Nanobody substitutions against the endopeptidase HyCI

The nanobody in this study covered a surface of the hydrogenase 3 maturation endopeptidase HyCI, from unclassified Candidatus Omnitrophota, made of exposed strands, their flanking loops and the N-terminal helix. Every structure and binding outcome here came from computational prediction, and none was measured.

Target sequence: MKKNIKDKISRIVKKGGVVFMGVGNPLRSDDYAGLYVISKLKGDIFIDAGQMPENYTGRIAKIKPRKVLIVDAVDFKAAPGEIGIFDASQAGEFNFSTHGMSLGLFSSQLKQYGVESVLLVGIQPQSLEIKENTLSAVVKKTADELIEILKGGV

Starting nanobody: QVKLQESGGGLVQPGESLTLSCAVSVRVSDIEQLGWYRQAPGKQREMVASIRDTGTTYYLDSVKGRFTVSRDNTKNTVKLQMNSLKPEDTAIYYCNALVDEDGVLRFYWGQGTQVTVSS

Predicted complex (target, then binder):
Amino acid sequence: MKKNIKDKISRIVKKGGVVFMGVGNPLRSDDYAGLYVISKLKGDIFIDAGQMPENYTGRIAKIKPRKVLIVDAVDFKAAPGEIGIFDASQAGEFNFSTHGMSLGLFSSQLKQYGVESVLLVGIQPQSLEIKENTLSAVVKKTADELIEILKGGV
Amino acid sequence: QVKLQESGGGLVQPGESLTLSCAVSVRVSDIEQLGWYRQAPGKQREMVASIRDTGTTYYLDSVKGRFTVSRDNTKNTVKLQMNSLKPEDTAIYYCNALVDEDGVLRFYWGQGTQVTVSS
Repeated sequence: MKKNIKDKISRIVKKGGVVFMGVGNPLRSDDYAGLYVISKLKGDIFIDAGQMPENYTGRIAKIKPRKVLIVDAVDFKAAPGEIGIFDASQAGEFNFSTHGMSLGLFSSQLKQYGVESVLLVGIQPQSLEIKENTLSAVVKKTADELIEILKGGV
Repeated sequence: QVKLQESGGGLVQPGESLTLSCAVSVRVSDIEQLGWYRQAPGKQREMVASIRDTGTTYYLDSVKGRFTVSRDNTKNTVKLQMNSLKPEDTAIYYCNALVDEDGVLRFYWGQGTQVTVSS
């Protein structure tokens, strides 16, 4: 993971007021990445949304976070396992996320509830083949690095 | 403010060539990716080609070998060379930039240029 991305996520985590949401499909290889990351974390601020993030607006509204960070597979034509931070409001514009349309609308809804920003933490997939609960090695490495940051990383 | 302006579209016959150009108002060093999307009537917009700051390129399978994306850092432009054009390449072509703004990547779009390949 690039140091500047690691440092930015670490600063966001340390400032607090953040809800983390995993989005994805565990039946399609690296589209499992967001769910895998969340599955390794515990607490009210970590939401396993599956493919339906909109089901959790009520829970987020009760937590009243400053930011929401969505972890998902994003095809931004980078090398497999690369990670980027995006404005989630753009996720649905041109299908660059596997869940893009719903995430863009979801971002708008959260901002109406007073969330200051909704960010998409996108991991470039290597494979989206039908394969259950499996990450490519390069994506798993990035996912594991992200997990360590989210645990408050040492 | 990031602005993108396409040029070079037009009407051509099958088998002919066109070069699209896109002028970009932000410095190339702030751009992680430049690319071209297209949208035909009644279809979703699709990425046709892109080039990253690392030099890595992507091409849609149906245009591989016919289209070449390149950038000219001295003119702050991205180009799409389109050879062996087919009627199915008819679309509005949009320039796109992925810009790093304080560690958050944002997409920016041009207004589009029409490419029409007639029989």

Residues are numbered sequentially along each chain, without an antibody numbering scheme. Initially, the binder's CDR3 lay along the target strand carrying Ile85, Phe86 and Asp87, CDR2 faced the loop around target Lys77, and the framework met target Phe94. Each step changed the current lead, beginning with this design.

1. G103V replaced a CDR3 glycine that only brushed target Lys8 and Ile85. Predicted affinity was about the same, and the glycine stayed. The valine reached target Ile12, while binder Asp100 and Asp102 formed salt bridges with target Lys8 and Arg11, respectively. Such charge pairs may add little when exposed to water.

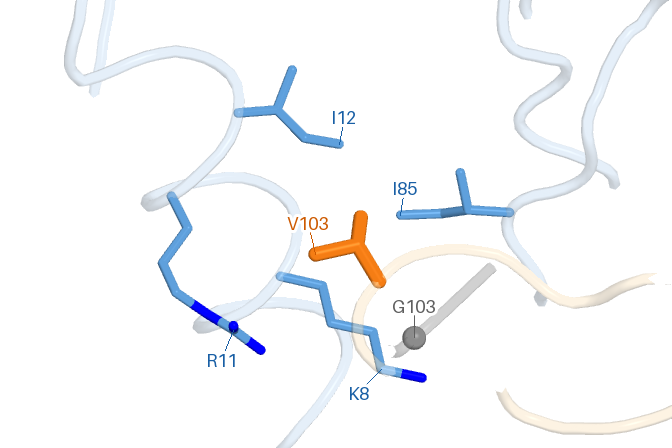
G103V near target Lys8, Arg11, Ile12 and Ile85, with the old side chain gray, the new one orange and target residues blue. The close-ups each come from a single predicted structure, whose polar contacts are dashed; the text counts only contacts that most of the models share.

2. Q33I+L105F changed a CDR1 glutamine that grazed target Phe76 and Lys77, and a CDR3 leucine that packed on target Phe86 and hydrogen-bonded to Ile85, backbone to backbone. The pair scored far below the current lead and was dropped. Binder Phe105 kept those contacts and added target Gly84, while binder Ile33 still grazed Phe76. The contacts did not explain the loss, and neither substitution could be blamed individually.

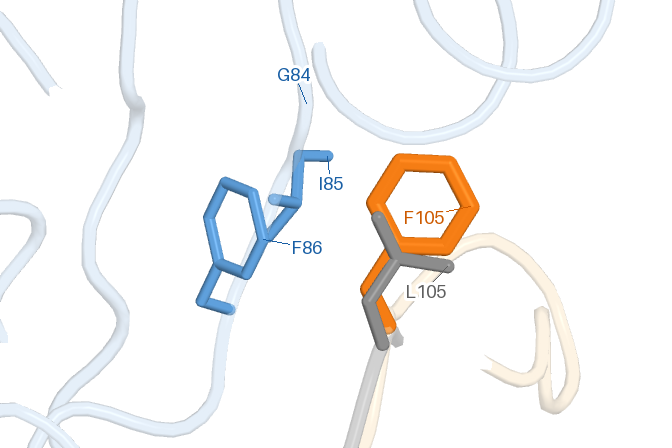
L105F beside target Gly84, Ile85 and Phe86.

3. R52I replaced a CDR2 arginine that packed on target Ala78 and formed a salt bridge with Glu82, though it lay near the like-charged Lys2. The variant was predicted to bind more weakly, so arginine remained. Isoleucine only skimmed target Lys77, probably lacking both the reach and the charge this site favored.

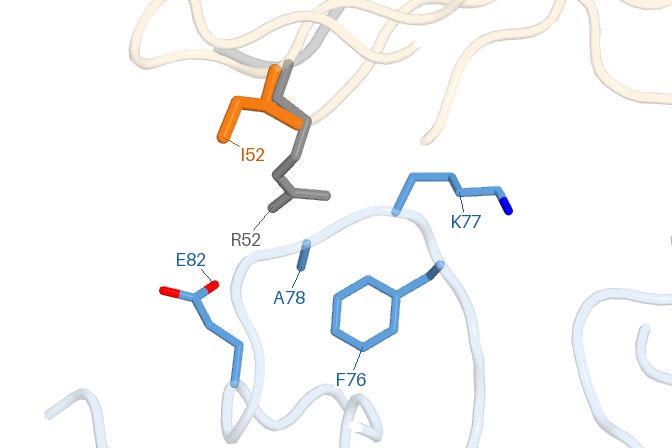
R52I with target Phe76, Lys77, Ala78 and Glu82.

4. D102G removed a CDR3 side chain from a residue with a backbone hydrogen bond to target Lys8. The design scored level with the current lead and was set aside. Glycine kept that bond, which suggested the acidic group was dispensable, although binder Trp109 lost its packing on target Phe94.

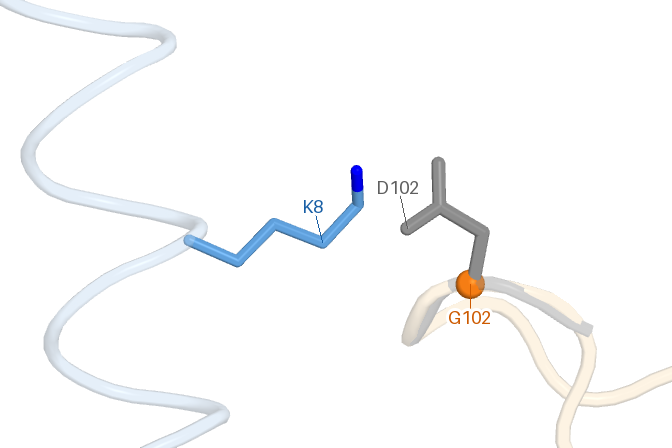
D102G next to target Lys8.

5. F107P replaced a CDR3 ring that packed on target Phe86 and Phe96, at a position with a backbone hydrogen bond to target Gln90. Predicted affinity hardly moved, and phenylalanine stayed. Proline gave up those contacts but packed on target Glu93 and Phe94. Binder Leu98 also reached Phe94, so repacking may have offset the losses.

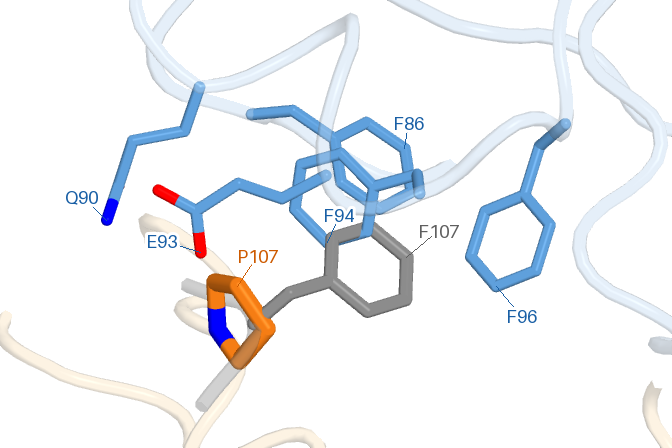
F107P among target Phe86, Gln90, Glu93, Phe94 and Phe96.

6. F107Y added a hydroxyl to the same ring, which rested on target Phe86 and Phe96. This variant was predicted to bind about as tightly and was not kept. Tyrosine retained Phe86 and the backbone bond to target Gln90 while trading Phe96 for Phe94, apparently an even exchange of aromatic partners.

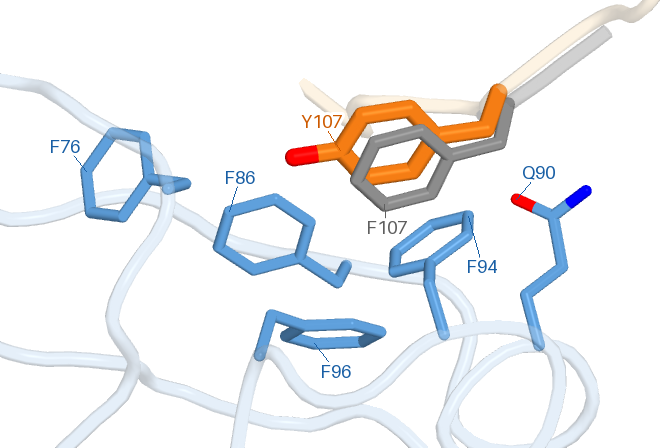
F107Y with target Phe76, Phe86, Gln90, Phe94 and Phe96.

7. T54S+T56I changed two CDR2 threonines, neither in steady contact with the target. Predicted affinity was higher, and the pair entered the current lead. Binder Ile56 packed on target Ala79, binder Arg52 gained packing on target Phe76, and binder Ser54 made no lasting contact. Added nonpolar contact was a plausible cause, but neither substitution was tested alone.

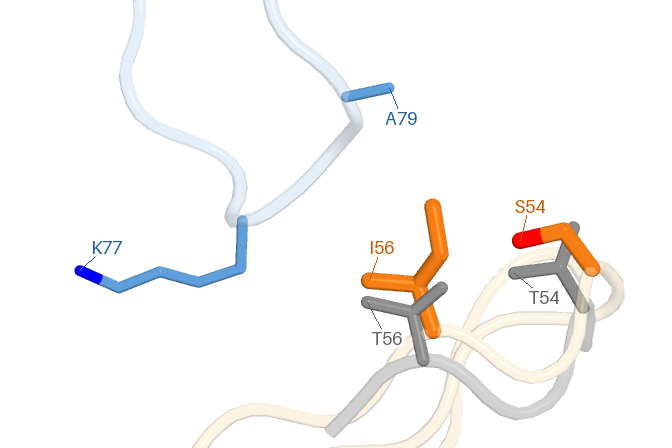
T54S+T56I near target Lys77 and Ala79.

8. Y58D replaced a CDR2 tyrosine that lay against target Lys77. The design was predicted to bind much more weakly and was discarded. Aspartate scarcely reached the lysine, and packing was also lost between binder Met47 and Lys77 and between binder Arg52 and target Phe76. A lysine has a long hydrocarbon stem, and covering it with a ring probably mattered more than offering an opposite charge.

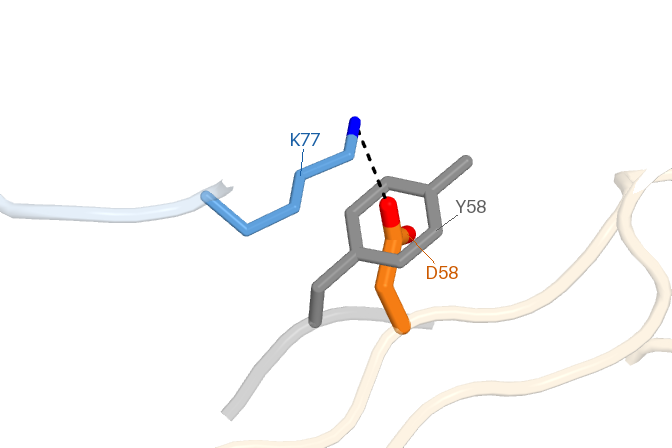
Y58D beside target Lys77.

9. F107P was tried in the updated lead, where the ring touched target Phe86, Phe94 and Phe96 and the backbone bonded to Gln90. It scored about even and was not adopted. Proline packed on target Gln90, Glu93 and Phe94. Binder Leu98 and Val104 lost packing, perhaps balanced by new polar contacts from binder Asp53 to target Lys2 and binder Asp100 to target Asn4.

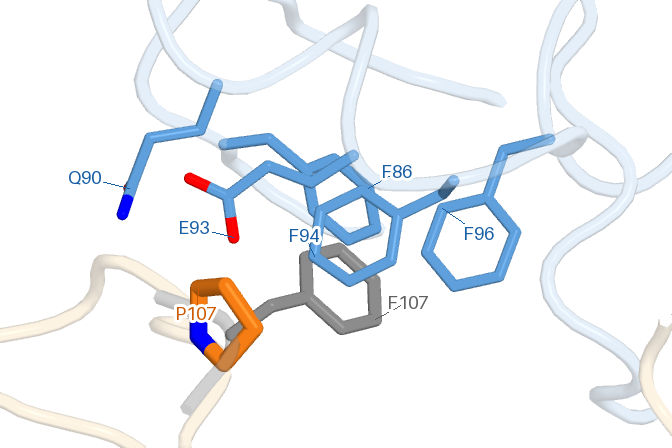
F107P in the updated design, with target Phe86, Gln90, Glu93, Phe94 and Phe96.

10. F107M put a flexible chain in place of the ring that contacted target Phe86, Phe94 and Phe96. Predicted affinity was essentially unchanged, so the current lead stood. Methionine kept Phe94, Phe96 and the backbone bond to target Gln90, suggesting that this position did not require an aromatic side chain.

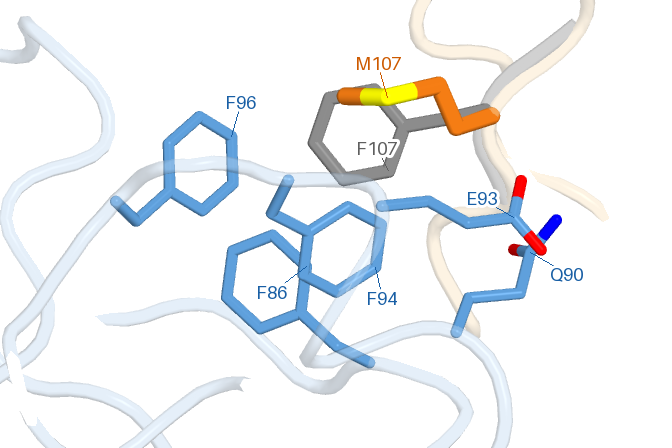
F107M among target Phe86, Gln90, Glu93, Phe94 and Phe96.

11. V104I lengthened a CDR3 valine that packed on target Ile85, Phe86, Asp87 and Leu119. The variant scored alongside the current lead, and valine was retained. Isoleucine held Phe86 and Leu119 but exchanged the others for target Lys8, so the extra carbon seemed merely to shift the packing.

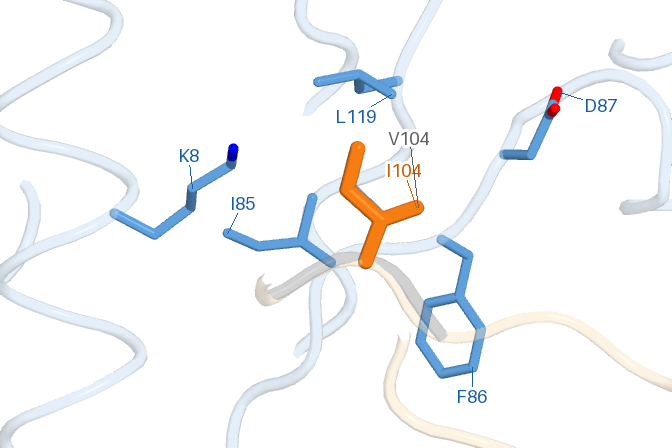
V104I with target Lys8, Ile85, Phe86, Asp87 and Leu119.

12. N96I replaced an asparagine at the base of CDR3 that had no steady target contact. The design was predicted to bind more tightly and became the current lead. Isoleucine packed on target Phe94, as binder Tyr37 now did too, and binder Arg45 formed a salt bridge with target Glu93. Replacing a polar amide with a hydrocarbon probably gave the Phe94 ring a better seat.

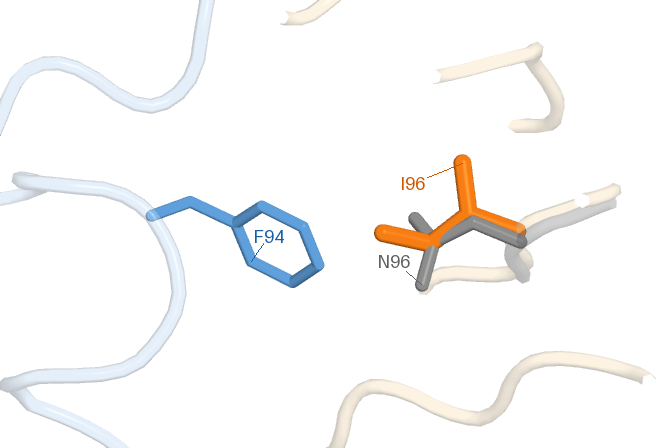
N96I beside target Phe94.

13. G103V+V104I combined substitutions at the glycine that skimmed target Lys8 and Ile85 and the valine that packed on target Ile85, Phe86, Asp87 and Leu119. Predicted affinity stayed about level, and neither was carried forward. Binder Val103 packed on target Asn4, Ile5 and Lys8, and binder Ile104 on Lys8, Phe86 and Leu119. Losing the bonds from binder Asp102 to Lys8 and binder Arg45 to target Glu93 may have cancelled any gain.

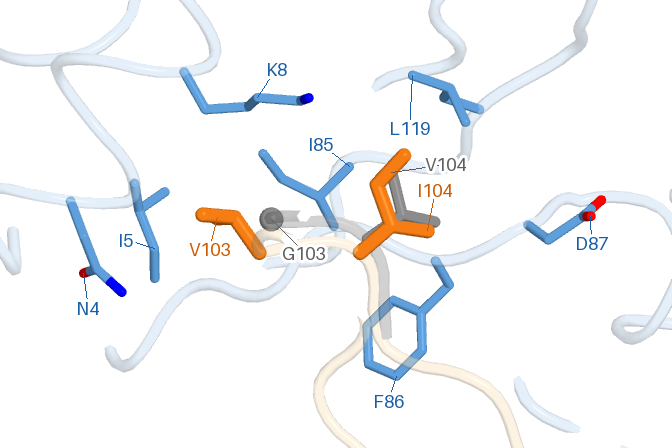
G103V+V104I with target Asn4, Ile5, Lys8, Ile85, Phe86, Asp87 and Leu119.

14. L105W enlarged the CDR3 leucine that packed on target Phe86 and paired its backbone with Ile85. It scored above the current lead and took its place. Tryptophan touched target Ile5, Phe76, Gly84 and Phe86, and its backbone bonded to both Ile85 and Asp87. Binder Gln33 also gained a hydrogen bond to the backbone of target Phe76. The broad indole probably bridged helix, loop and strand, outweighing packing lost by binder Val104.

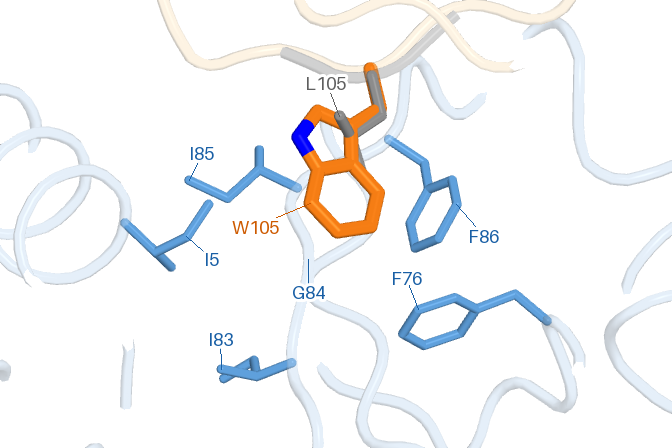
L105W among target Ile5, Phe76, Ile83, Gly84, Ile85 and Phe86.

15. F107L replaced the ring that now packed on target Phe86, Gln90, Phe94 and Phe96. Predicted affinity was similar, and phenylalanine remained. Leucine kept the backbone bond to Gln90 and packed on target Glu93 and Phe94. Binder Leu98 gained contact with Phe94 as binder Tyr37 lost it, again suggesting compensation.

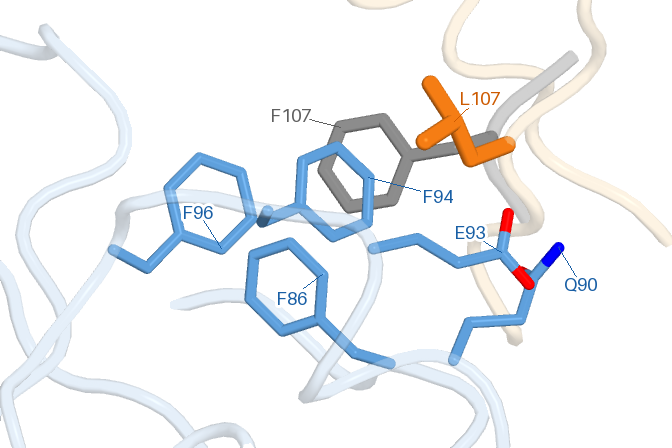
F107L with target Phe86, Gln90, Glu93, Phe94 and Phe96.

The best design came from step 14 and carried T54S+T56I+N96I+L105W. Its modelled interface was confident, and it was predicted to bind far more tightly than the starting nanobody.

Final nanobody: QVKLQESGGGLVQPGESLTLSCAVSVRVSDIEQLGWYRQAPGKQREMVASIRDSGITYYLDSVKGRFTVSRDNTKNTVKLQMNSLKPEDTAIYYCIALVDEDGVWRFYWGQGTQVTVSS

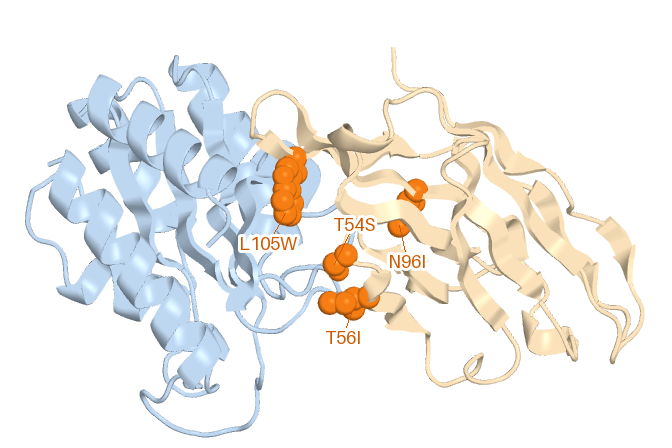
The final complex, with the target pale blue, the binder pale orange and side chains that differ from the start as orange spheres.

For this target, the predictions favored nonpolar packing around a CDR3 backbone paired with the strand at target Ile85 and Asp87. They preferred tryptophan at binder position 105, reaching target Ile5, Phe76 and Phe86, and isoleucine at binder position 96, against target Phe94. In CDR2 they favored Arg52 for target Glu82, the Tyr58 ring over target Lys77, and Ser54 together with Ile56, the latter beside target Ala79.

Binder positions 102 to 104 and 107 tolerated every substitution tried but offered no clear predicted gain, even when new contacts appeared. The predictions argued against replacing binder Arg52 with a short nonpolar residue, trading binder Tyr58 for a small acid, and making Q33I+L105F together.